Client: This site on RraB, the ribonuclease E inhibitor from Sphingomonas, mixes aromatic rings with many acidic side chains. How does a binder cover the greasy parts without stranding those charges away from water? I am starting from a 75-residue minibinder.

Target: MPNQPNTPIDEARFEAEWEQDQELLAQLAANGDVATIARTVDVSFIGREQALEVLAEAAEDLGFEFGQFVPDEDAEEEGQWRLDLDIVQTIEPEAVKALTRKCLEIEATYSGVEYDGWGCMATTGAND

Starting binder: LPEYEKVIIKNGRMILEILERKIEKFKNDGEILREIIEFYEEVEEFIRKIENGEAEGVSERYEMFKMRLREVLHQ

Computed backbone of the complex, before any changes:
């Protein structure tokens, strides 16, 4: 069982994801987010239930915390699930790049698992 | 059981597995260990009530357990 996701990834896929990450970062900043404040960041993976269970069992060793594990209601295929994992970090550009690369390495390492993006609540510092 | 309750039971069982690892991790920290065991027992009782048709406020109670899990995971 891999404890470090270091499988080579498709760099073109990474660049596409990073472009989308930059759009999300810009939206958060426009809503008053302060990127240097640590917050809960969720990452999502989709796949069949059994494939995601393998990932969920490894999540703590990979540096994530269990969030939730639910059927993917928007999936075209029956039997698709979504696993949401949490990590506490900043969303500074270097941290987000590292997160996205790590999630794509997980996708490349865990059979039947597809990375489906990250998110967080906008964090202004007022209540966090 | 309704499908949403089956999903909640599945997630509850995953929470129990996580807490079992935390019990082992914190076995020598008496205050943290006590809190984790209490939470574990509450999740077990919650699952039992759903399975037996005795549960009330299933969605609300589950949301509270998710928040408590996050607190435990940040230990």
């Amino acid at each position: 069982m891999p404890n470090q996701p270091n499988t080579p990834i498709d760099e073109a896929r990474f660049e596409a994801e990073w472009e989308q990450d930059q759009e999300l970062l810009a939206q958060l900043a426009a809503n008053g987010d302060v990127a240097t404040i640590a917050r809960t960041v969720d990452v999502s993976f989709i796949g069949r239930e059994q494939a995601l269970e393998v990932l969920a069992e490894a999540a703590e060793d990979l540096g994530f915390e269990f969030g939730q594990f639910v059927p993917d209601e928007d999936a075209e295929e029956e039997g698709q699930w979504r696993l949401d994992l949490d990590i506490v970090q900043t969303i500074e550009p270097e941290a987000v790049k590292a997160l996205t690369r790590k999630c794509l390495e997980i996708e490349a390492t865990y059979s039947g698992v597809e990375y489906d993006g990250w998110g967080c609540m906008a964090t202004t510092g007022a209540n966090d | 059981l309704p499908e949403y309750e089956k999903v909640i039971i599945k997630n509850g069982r995953m929470i129990l597995e996580i807490l079992e690892r935390k019990i082992e991790k914190f076995k020598n920290d008496g205050e943290i260990l006590r809190e984790i065991i209490e939470f574990y027992e509450e999740v077990e009782e919650f699952i039992r009530k759903i399975e037996n048709g005795e549960a009330e406020g299933v969605s609300e109670r589950y949301e509270m357990f998710k928040m408590r899990l996050r607190e435990v995971l940040h230990q």

Consultant: Burying a carboxylate is costly unless it finds a polar partner, so shape and charge have to be judged together. All structures and outcomes here are computed, and none has been checked by experiment.

Client: The first design is K10R/M14K/L73R. On binder helix 1, K10 forms salt bridges with target E49 and E53 and lies against F69 and W81, while M14 covers target F66 and F69. On helix 3, L73 touches target E65.

Consultant: Predicted binding is weaker than for the start, and the binder has no reliable placement. One plausible cause is that K14 brings a charge onto the target's aromatic patch, though the edits cannot be separated.

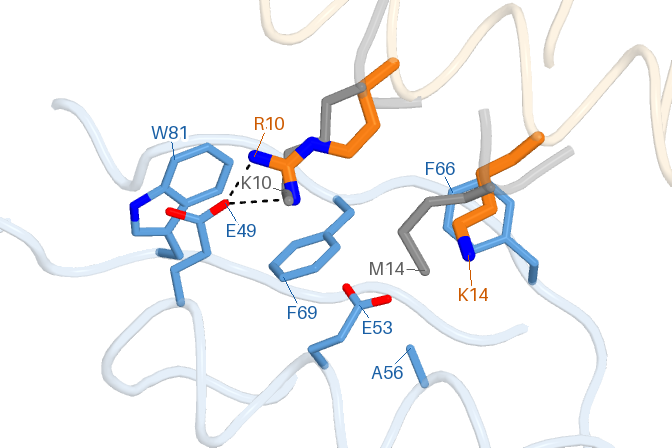
K10R/M14K near target E49, E53, F66 and F69, with old side chains gray, new ones orange and target residues blue. Throughout, dashed lines are the polar contacts of just the one model drawn; some don't hold up in repeat predictions, and the text doesn't count them.

Client: What about V7A/M14F/G57D/L73K? Binder V7 rests on target V70 and P71, M14 on the two phenylalanines and L73 on E65. Binder G57, in a loop, makes no lasting contact.

Consultant: This is inferior by the score, with no dependable binding mode. Alanine may be too small for its patch, or phenylalanine too bulky against the target's rings.

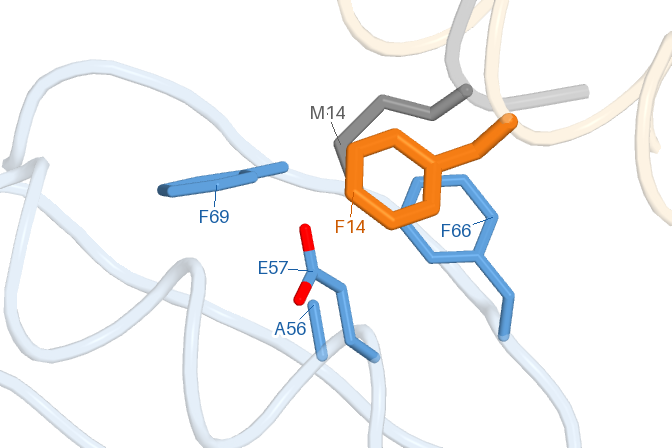
M14F beside target A56, F66 and F69.

Client: And K10H/N11F/M14I/H74K? Besides changing binder K10 and M14, it replaces N11, which hydrogen-bonds to the backbone of target F69, and H74, which touches target V88.

Consultant: The combination is predicted to be deleterious, and its docking is uncertain. A phenylalanine side chain cannot make that hydrogen bond, and mostly neutral histidine is a poor substitute in salt bridges. Either could mask whatever M14I does.

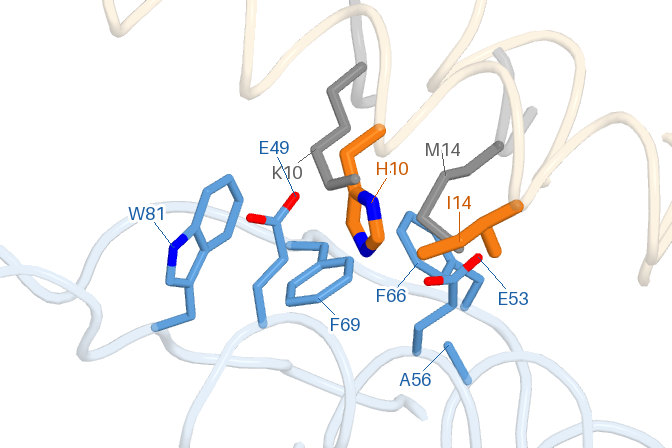
K10H/M14I with target E49, E53, F66 and F69.

Client: Next is L69F alone. Binder L69, on helix 3, only grazes target F66.

Consultant: That is a large predicted gain, and this design becomes the parent for further edits. The binder's new F69 sits against target F66, and binder I15 now reaches that ring too. The larger side chain probably fills a gap, letting both helices enclose the target's phenylalanine.

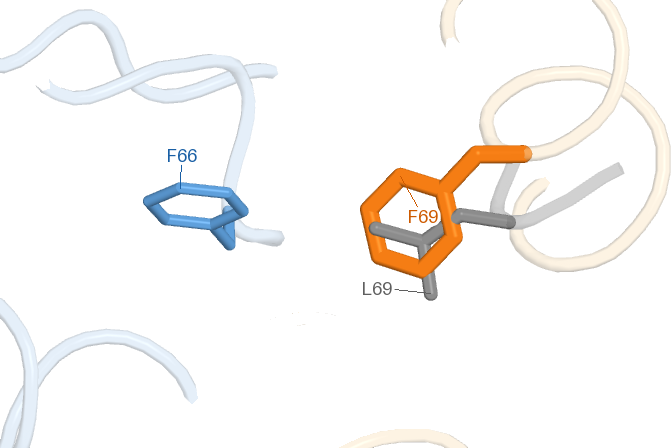
L69F beside target F66.

Client: On that parent, consider K10R/R21Q/R70K/L73I. Binder K10 pairs with target E49 and E53, R21 with E60 and R70 with D86, while L73 brushes E65.

Consultant: Predicted binding is much weaker. Binder R10 keeps the lysine's partners, Q21 hydrogen-bonds to the backbone of target E57, and K70 scarcely reaches target D86. Binder I73 lies on target E65, M14 adds target E53 and A56, and K25 pairs with target E60. Losing the original arginines' bridges may cost something, but with these compensations the contacts do not explain so large a drop.

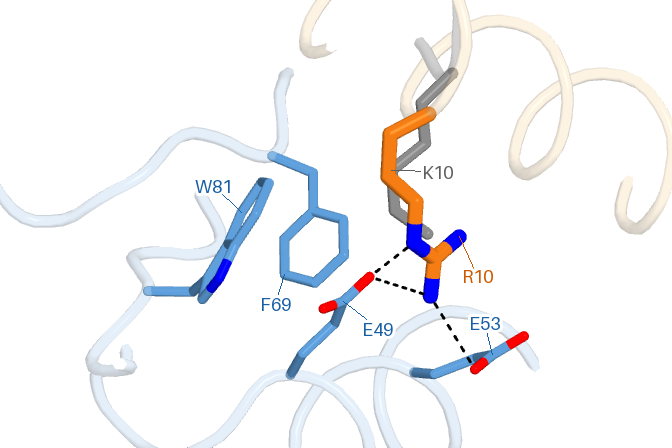
K10R among target E49, E53, F69 and W81.

Client: How does M14I/R21K/K66F fare? Binder M14 covers target F66 and F69, R21 pairs with target E60, and K66 on helix 3 hydrogen-bonds to target Q68.

Consultant: It is superior by the score and becomes the parent. Binder I14 keeps both rings and adds target A56. K21 pairs with target D61 and bonds to the backbone of E57. The binder's F66 lies over target F66 and G67, while binder E17 meets target E57 and R70 gains a bridge to target E65. Fuller nonpolar coverage is a likely reason, though credit belongs to the set.

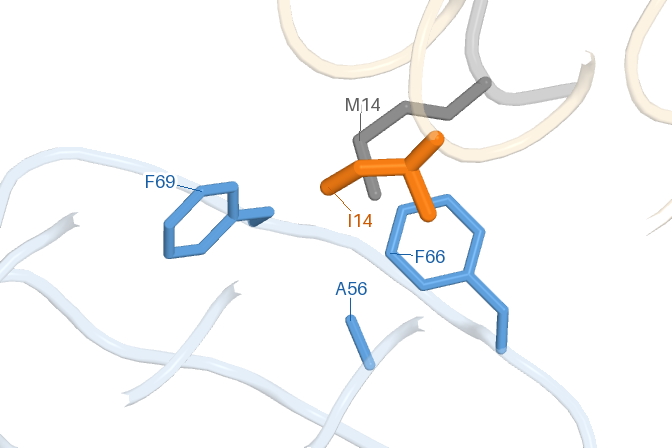
M14I against target A56, F66 and F69.

Client: Then E3M/E17V/E42D/R70K? Binder E3 and E42 have no stable target partners, and E17 sits against target E57. Binder R70 bridges target E65 and D86 and bonds to the backbone of target F66.

Consultant: This set is computed to be favorable, so it is carried forward as the parent. Binder V17 still touches target E57, and K70 keeps the E65 bridge and backbone bond while giving up D86. Binder M3 and D42 stay out of contact. I suspect relief of repulsion between binder E17 and target E57, but that edit is not isolated.

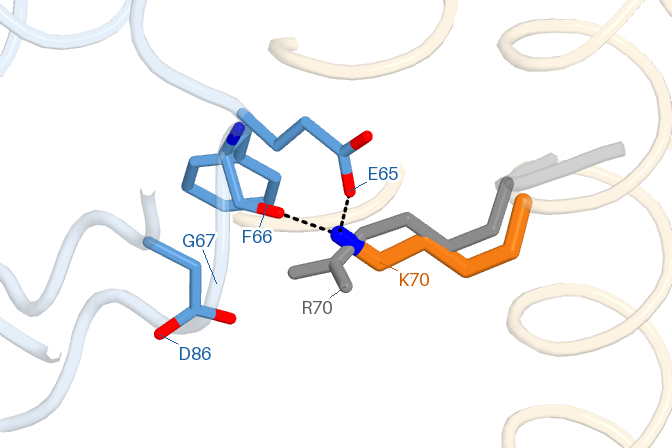
R70K with target E65, F66, G67 and D86.

Client: What happens with V7S/K21D/Y62V/L73H? Binder V7 touches target V70 and P71, K21 engages E57 and D61, Y62 skims target F66, and L73 lies along E60 and E65.

Consultant: It is a large predicted loss, without a trustworthy arrangement of the complex. Aspartate at binder position 21 would face an acidic cluster, and serine would give up nonpolar contact, so both are suspects.

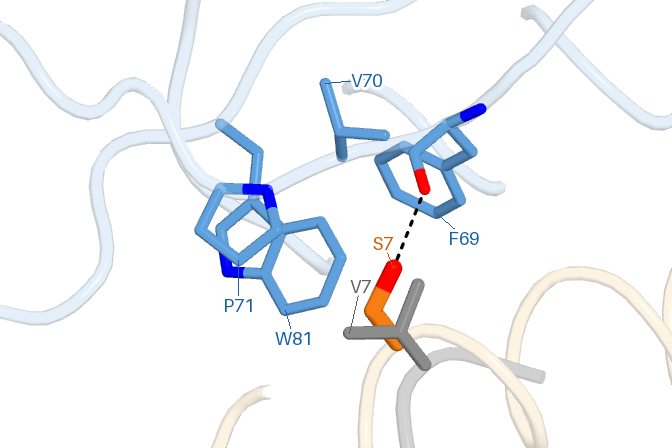
V7S near target V70 and P71.

Client: Take I15L/K22Y/K70H/L73V. Binder I15 touches target F66, K22 just reaches E60, K70 holds E65 and the target backbone, and L73 contacts E60 and E65.

Consultant: The design is inferior to the parent by the score. Binder Y22 gains a hydrogen bond to target E60, but L15 and V73 lose their contacts. Binder H70 makes only a hydrogen bond to target E65, and H74 switches from E65 to E60. The new bonds apparently do not repay the lost packing and salt bridge.

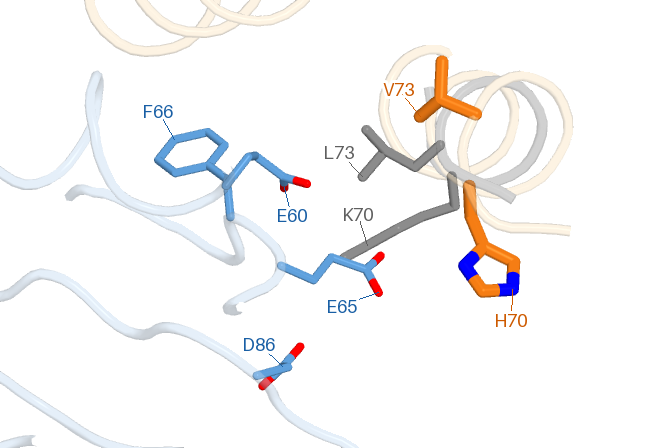
K70H/L73V near target E60, E65 and F66.

Client: What about F65N? Binder F65 is on helix 3 and has no persistent contact with the target.

Consultant: It is predicted to be strongly deleterious. N65 makes no contact either, yet binder K70 loses its bridge to target E65. The phenylalanine may support the binder's fold, and asparagine is a poor helix former, so the edit could disturb how helix 3 is presented.

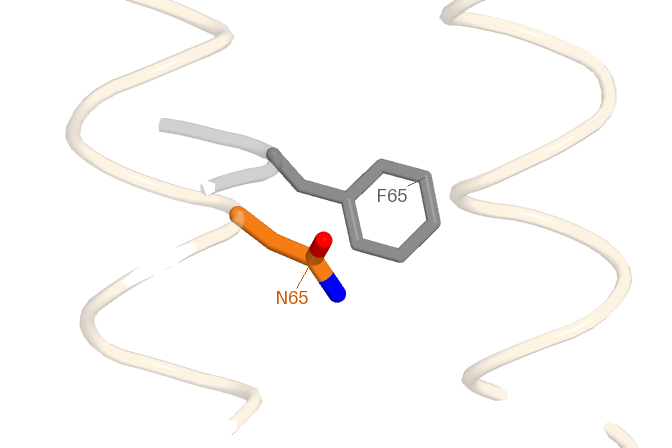
F65N on the binder, with no target residue near enough to draw.

Client: And V17I/K70S/L73I? Binder V17 touches target E57, K70 holds target E65 and the F66 backbone, and L73 spans target E60 and E65.

Consultant: Predicted binding is far weaker. Binder I17 keeps its contact, but S70 loses both partners and I73 retains only target E65. Serine is short and uncharged, making it the likeliest cause, although the other edits may contribute.

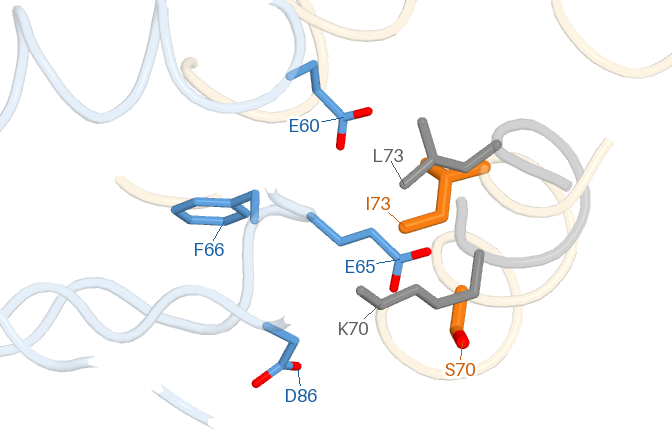
K70S/L73I near target E60, E65 and F66.

Client: Now V7R/N11R/L73K. Binder V7 rests on target V70 and P71, N11 touches both target phenylalanines and bonds to the backbone, and L73 lies on target E60 and E65.

Consultant: This is computed to be highly unfavorable, and no convincing complex emerges. Extra positive charge is evidently not enough, even on an acidic target. The arginines probably crowd a strand where compact residues fit closely.

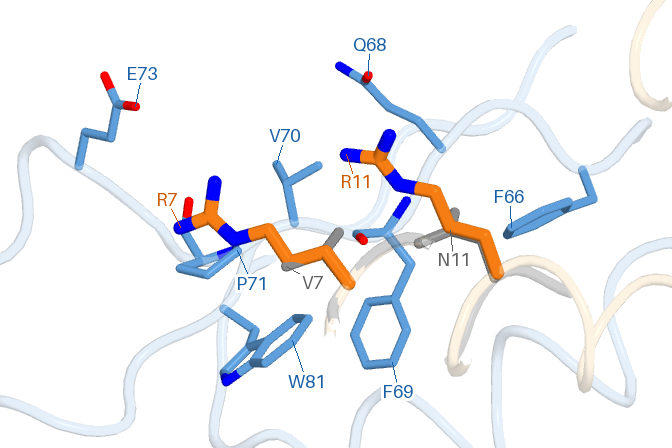
V7R/N11R laid onto the earlier design's pose, near target F69, V70 and P71.

Client: What does K22L do alone? Binder K22 makes only glancing contact with target E60.

Consultant: It is predicted to be neutral, and the parent stays. L22 has no lasting target contact, which suggests that the lysine contributes little at this edge.

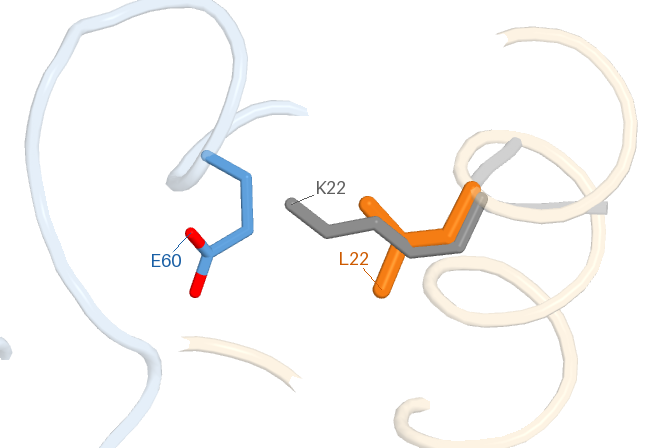
K22L beside target E60.

Client: And V72I? Binder V72, on helix 3, has no regular partner on the target.

Consultant: Predicted binding is essentially unchanged, so the edit is not kept. I72 also stays off the interface, where an extra methylene seems easy to accommodate.

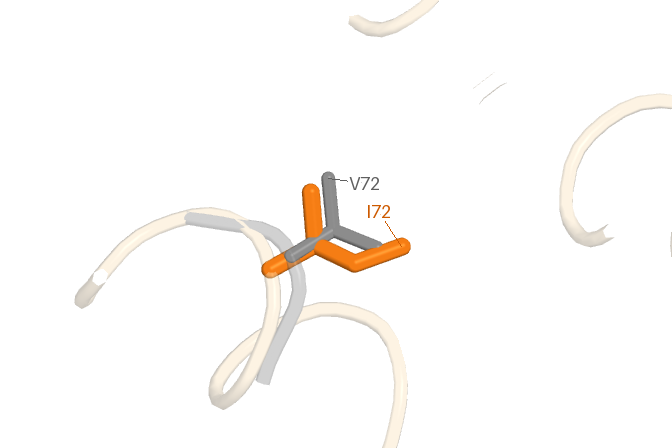
V72I on the binder, with no target residue within drawing range.

Client: Consider K10H/I18K/F66H/K70R. Binder K10 pairs with target E49 and E53, and I18 touches target E60 and F66. Binder F66 covers target G67, and K70 holds target E65 and the adjacent backbone.

Consultant: It is far inferior by the score, and its placement is unresolved. H10 could weaken the salt bridges, while K18 puts charge beside an aromatic ring. Arginine at position 70 is less suspect, since earlier parents carry it.

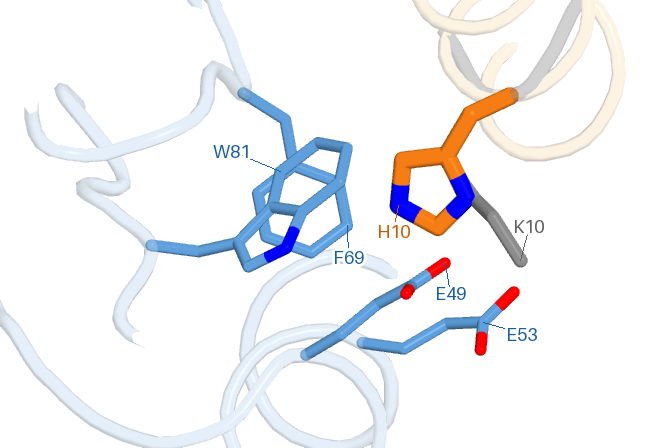
K10H laid onto the earlier design's pose, near target E49, E53 and F69.

Client: How about N11E/I14Y/F66M/K70F? Binder N11 and K70 bond to the target's backbone, I14 sits among target A56, F66 and F69, and binder F66 covers target G67.

Consultant: The predicted loss is large, with no credible docking to inspect. Neither glutamate nor phenylalanine can donate the original side-chain hydrogen bonds, and tyrosine may overfill the space at position 14.

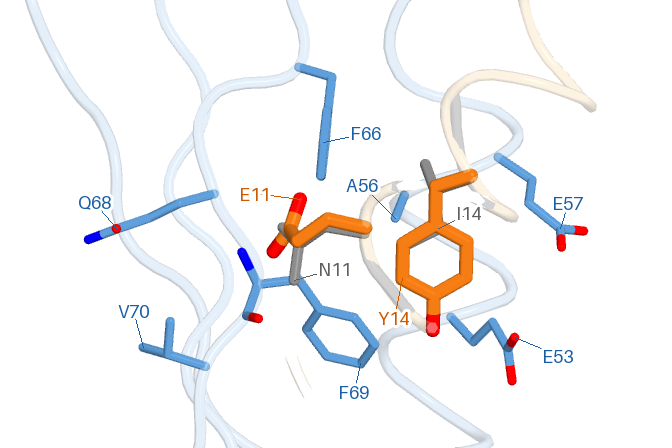
N11E/I14Y laid onto the earlier design's pose, near target A56, F66 and F69.

Client: What of V17G/K21M/F66L/H74K? Binder V17 touches target E57, K21 engages E57 and D61, binder F66 lies on target G67, and H74 hydrogen-bonds to target E65.

Consultant: Together they are predicted to be very deleterious, leaving the binding mode uncertain. Glycine may loosen helix 1, and methionine offers neither of lysine's polar interactions, but no single edit can be blamed.

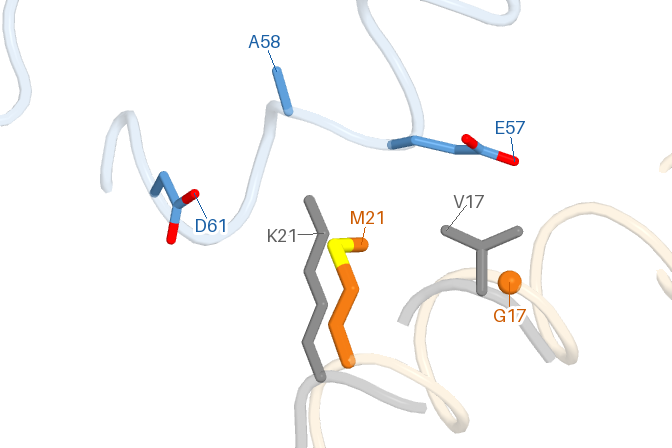
V17G/K21M near target E57, A58 and D61.

Client: And I14V by itself? Binder I14 contacts target A56, F66 and F69.

Consultant: Predicted binding is weaker. V14 touches the same residues, so the partners alone do not explain it. With one carbon fewer, valine probably fills the space less snugly.

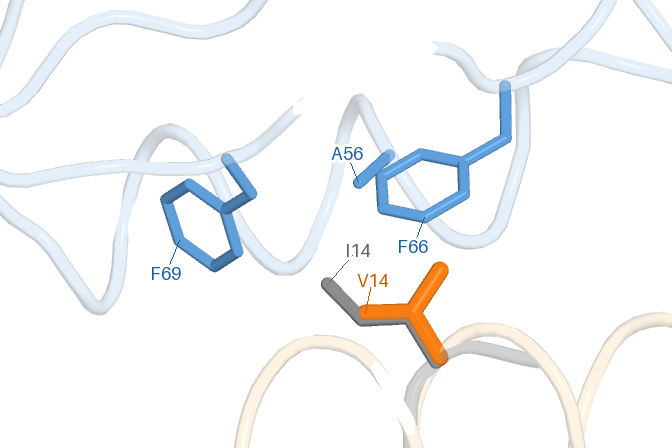
I14V against target A56, F66 and F69.

Client: What about K21Q? Binder K21 bridges target D61 and bonds to the backbone of target E57.

Consultant: It is about level with the parent by the score and is not adopted. Q21 keeps the backbone bond without the salt bridge, suggesting that the charge is dispensable here.

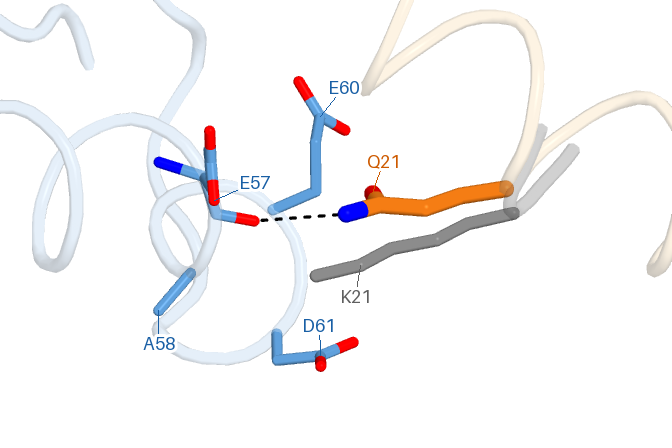
K21Q near target E57, E60 and D61.

Client: Which design is best overall?

Consultant: The one carrying E3M/M14I/E17V/R21K/E42D/K66F/L69F/R70K. Its predicted binding is much stronger than the start's, and its interface is modelled with confidence.

Final binder: LPMYEKVIIKNGRIILVILEKKIEKFKNDGEILREIIEFYEDVEEFIRKIENGEAEGVSERYEMFFMRFKEVLHQ

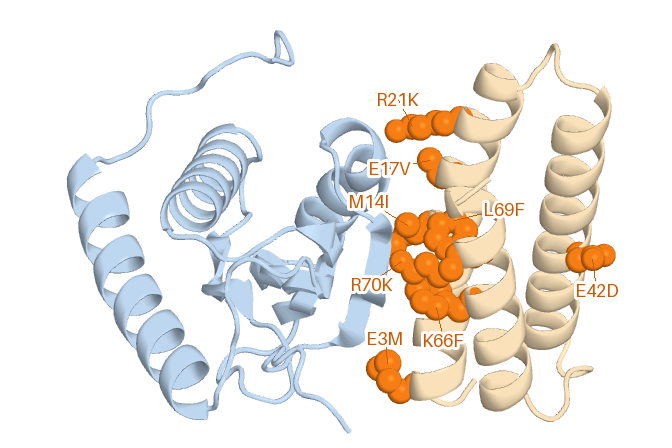
The whole final complex, with the target pale blue, the binder pale orange and side chains that differ from the start as orange spheres.

Client: So what does this target want from a binder?

Consultant: The predictions favor close nonpolar cover of target F66 and F69. The clearest evidence is for phenylalanine at binder position 69 and isoleucine over valine at 14. Binder I15 and I18 help surround target F66, while binder V7, V17, F66 and L73 extend the contact, though their support comes from combined edits.

Around that center, they favor well-placed polar groups: binder K10 at target E49 and E53, K70 and H74 at target E65, and hydrogen-bond donors at binder positions 11, 21 and 70 reaching the target's backbone. Lysine or glutamine serves at 21. They also favor keeping binder F65, despite its lack of target contact. The changes to avoid appear to be charged or oversized residues at binder positions 7, 11, 14 and 18, acids facing the target's acids, and a short side chain at 70.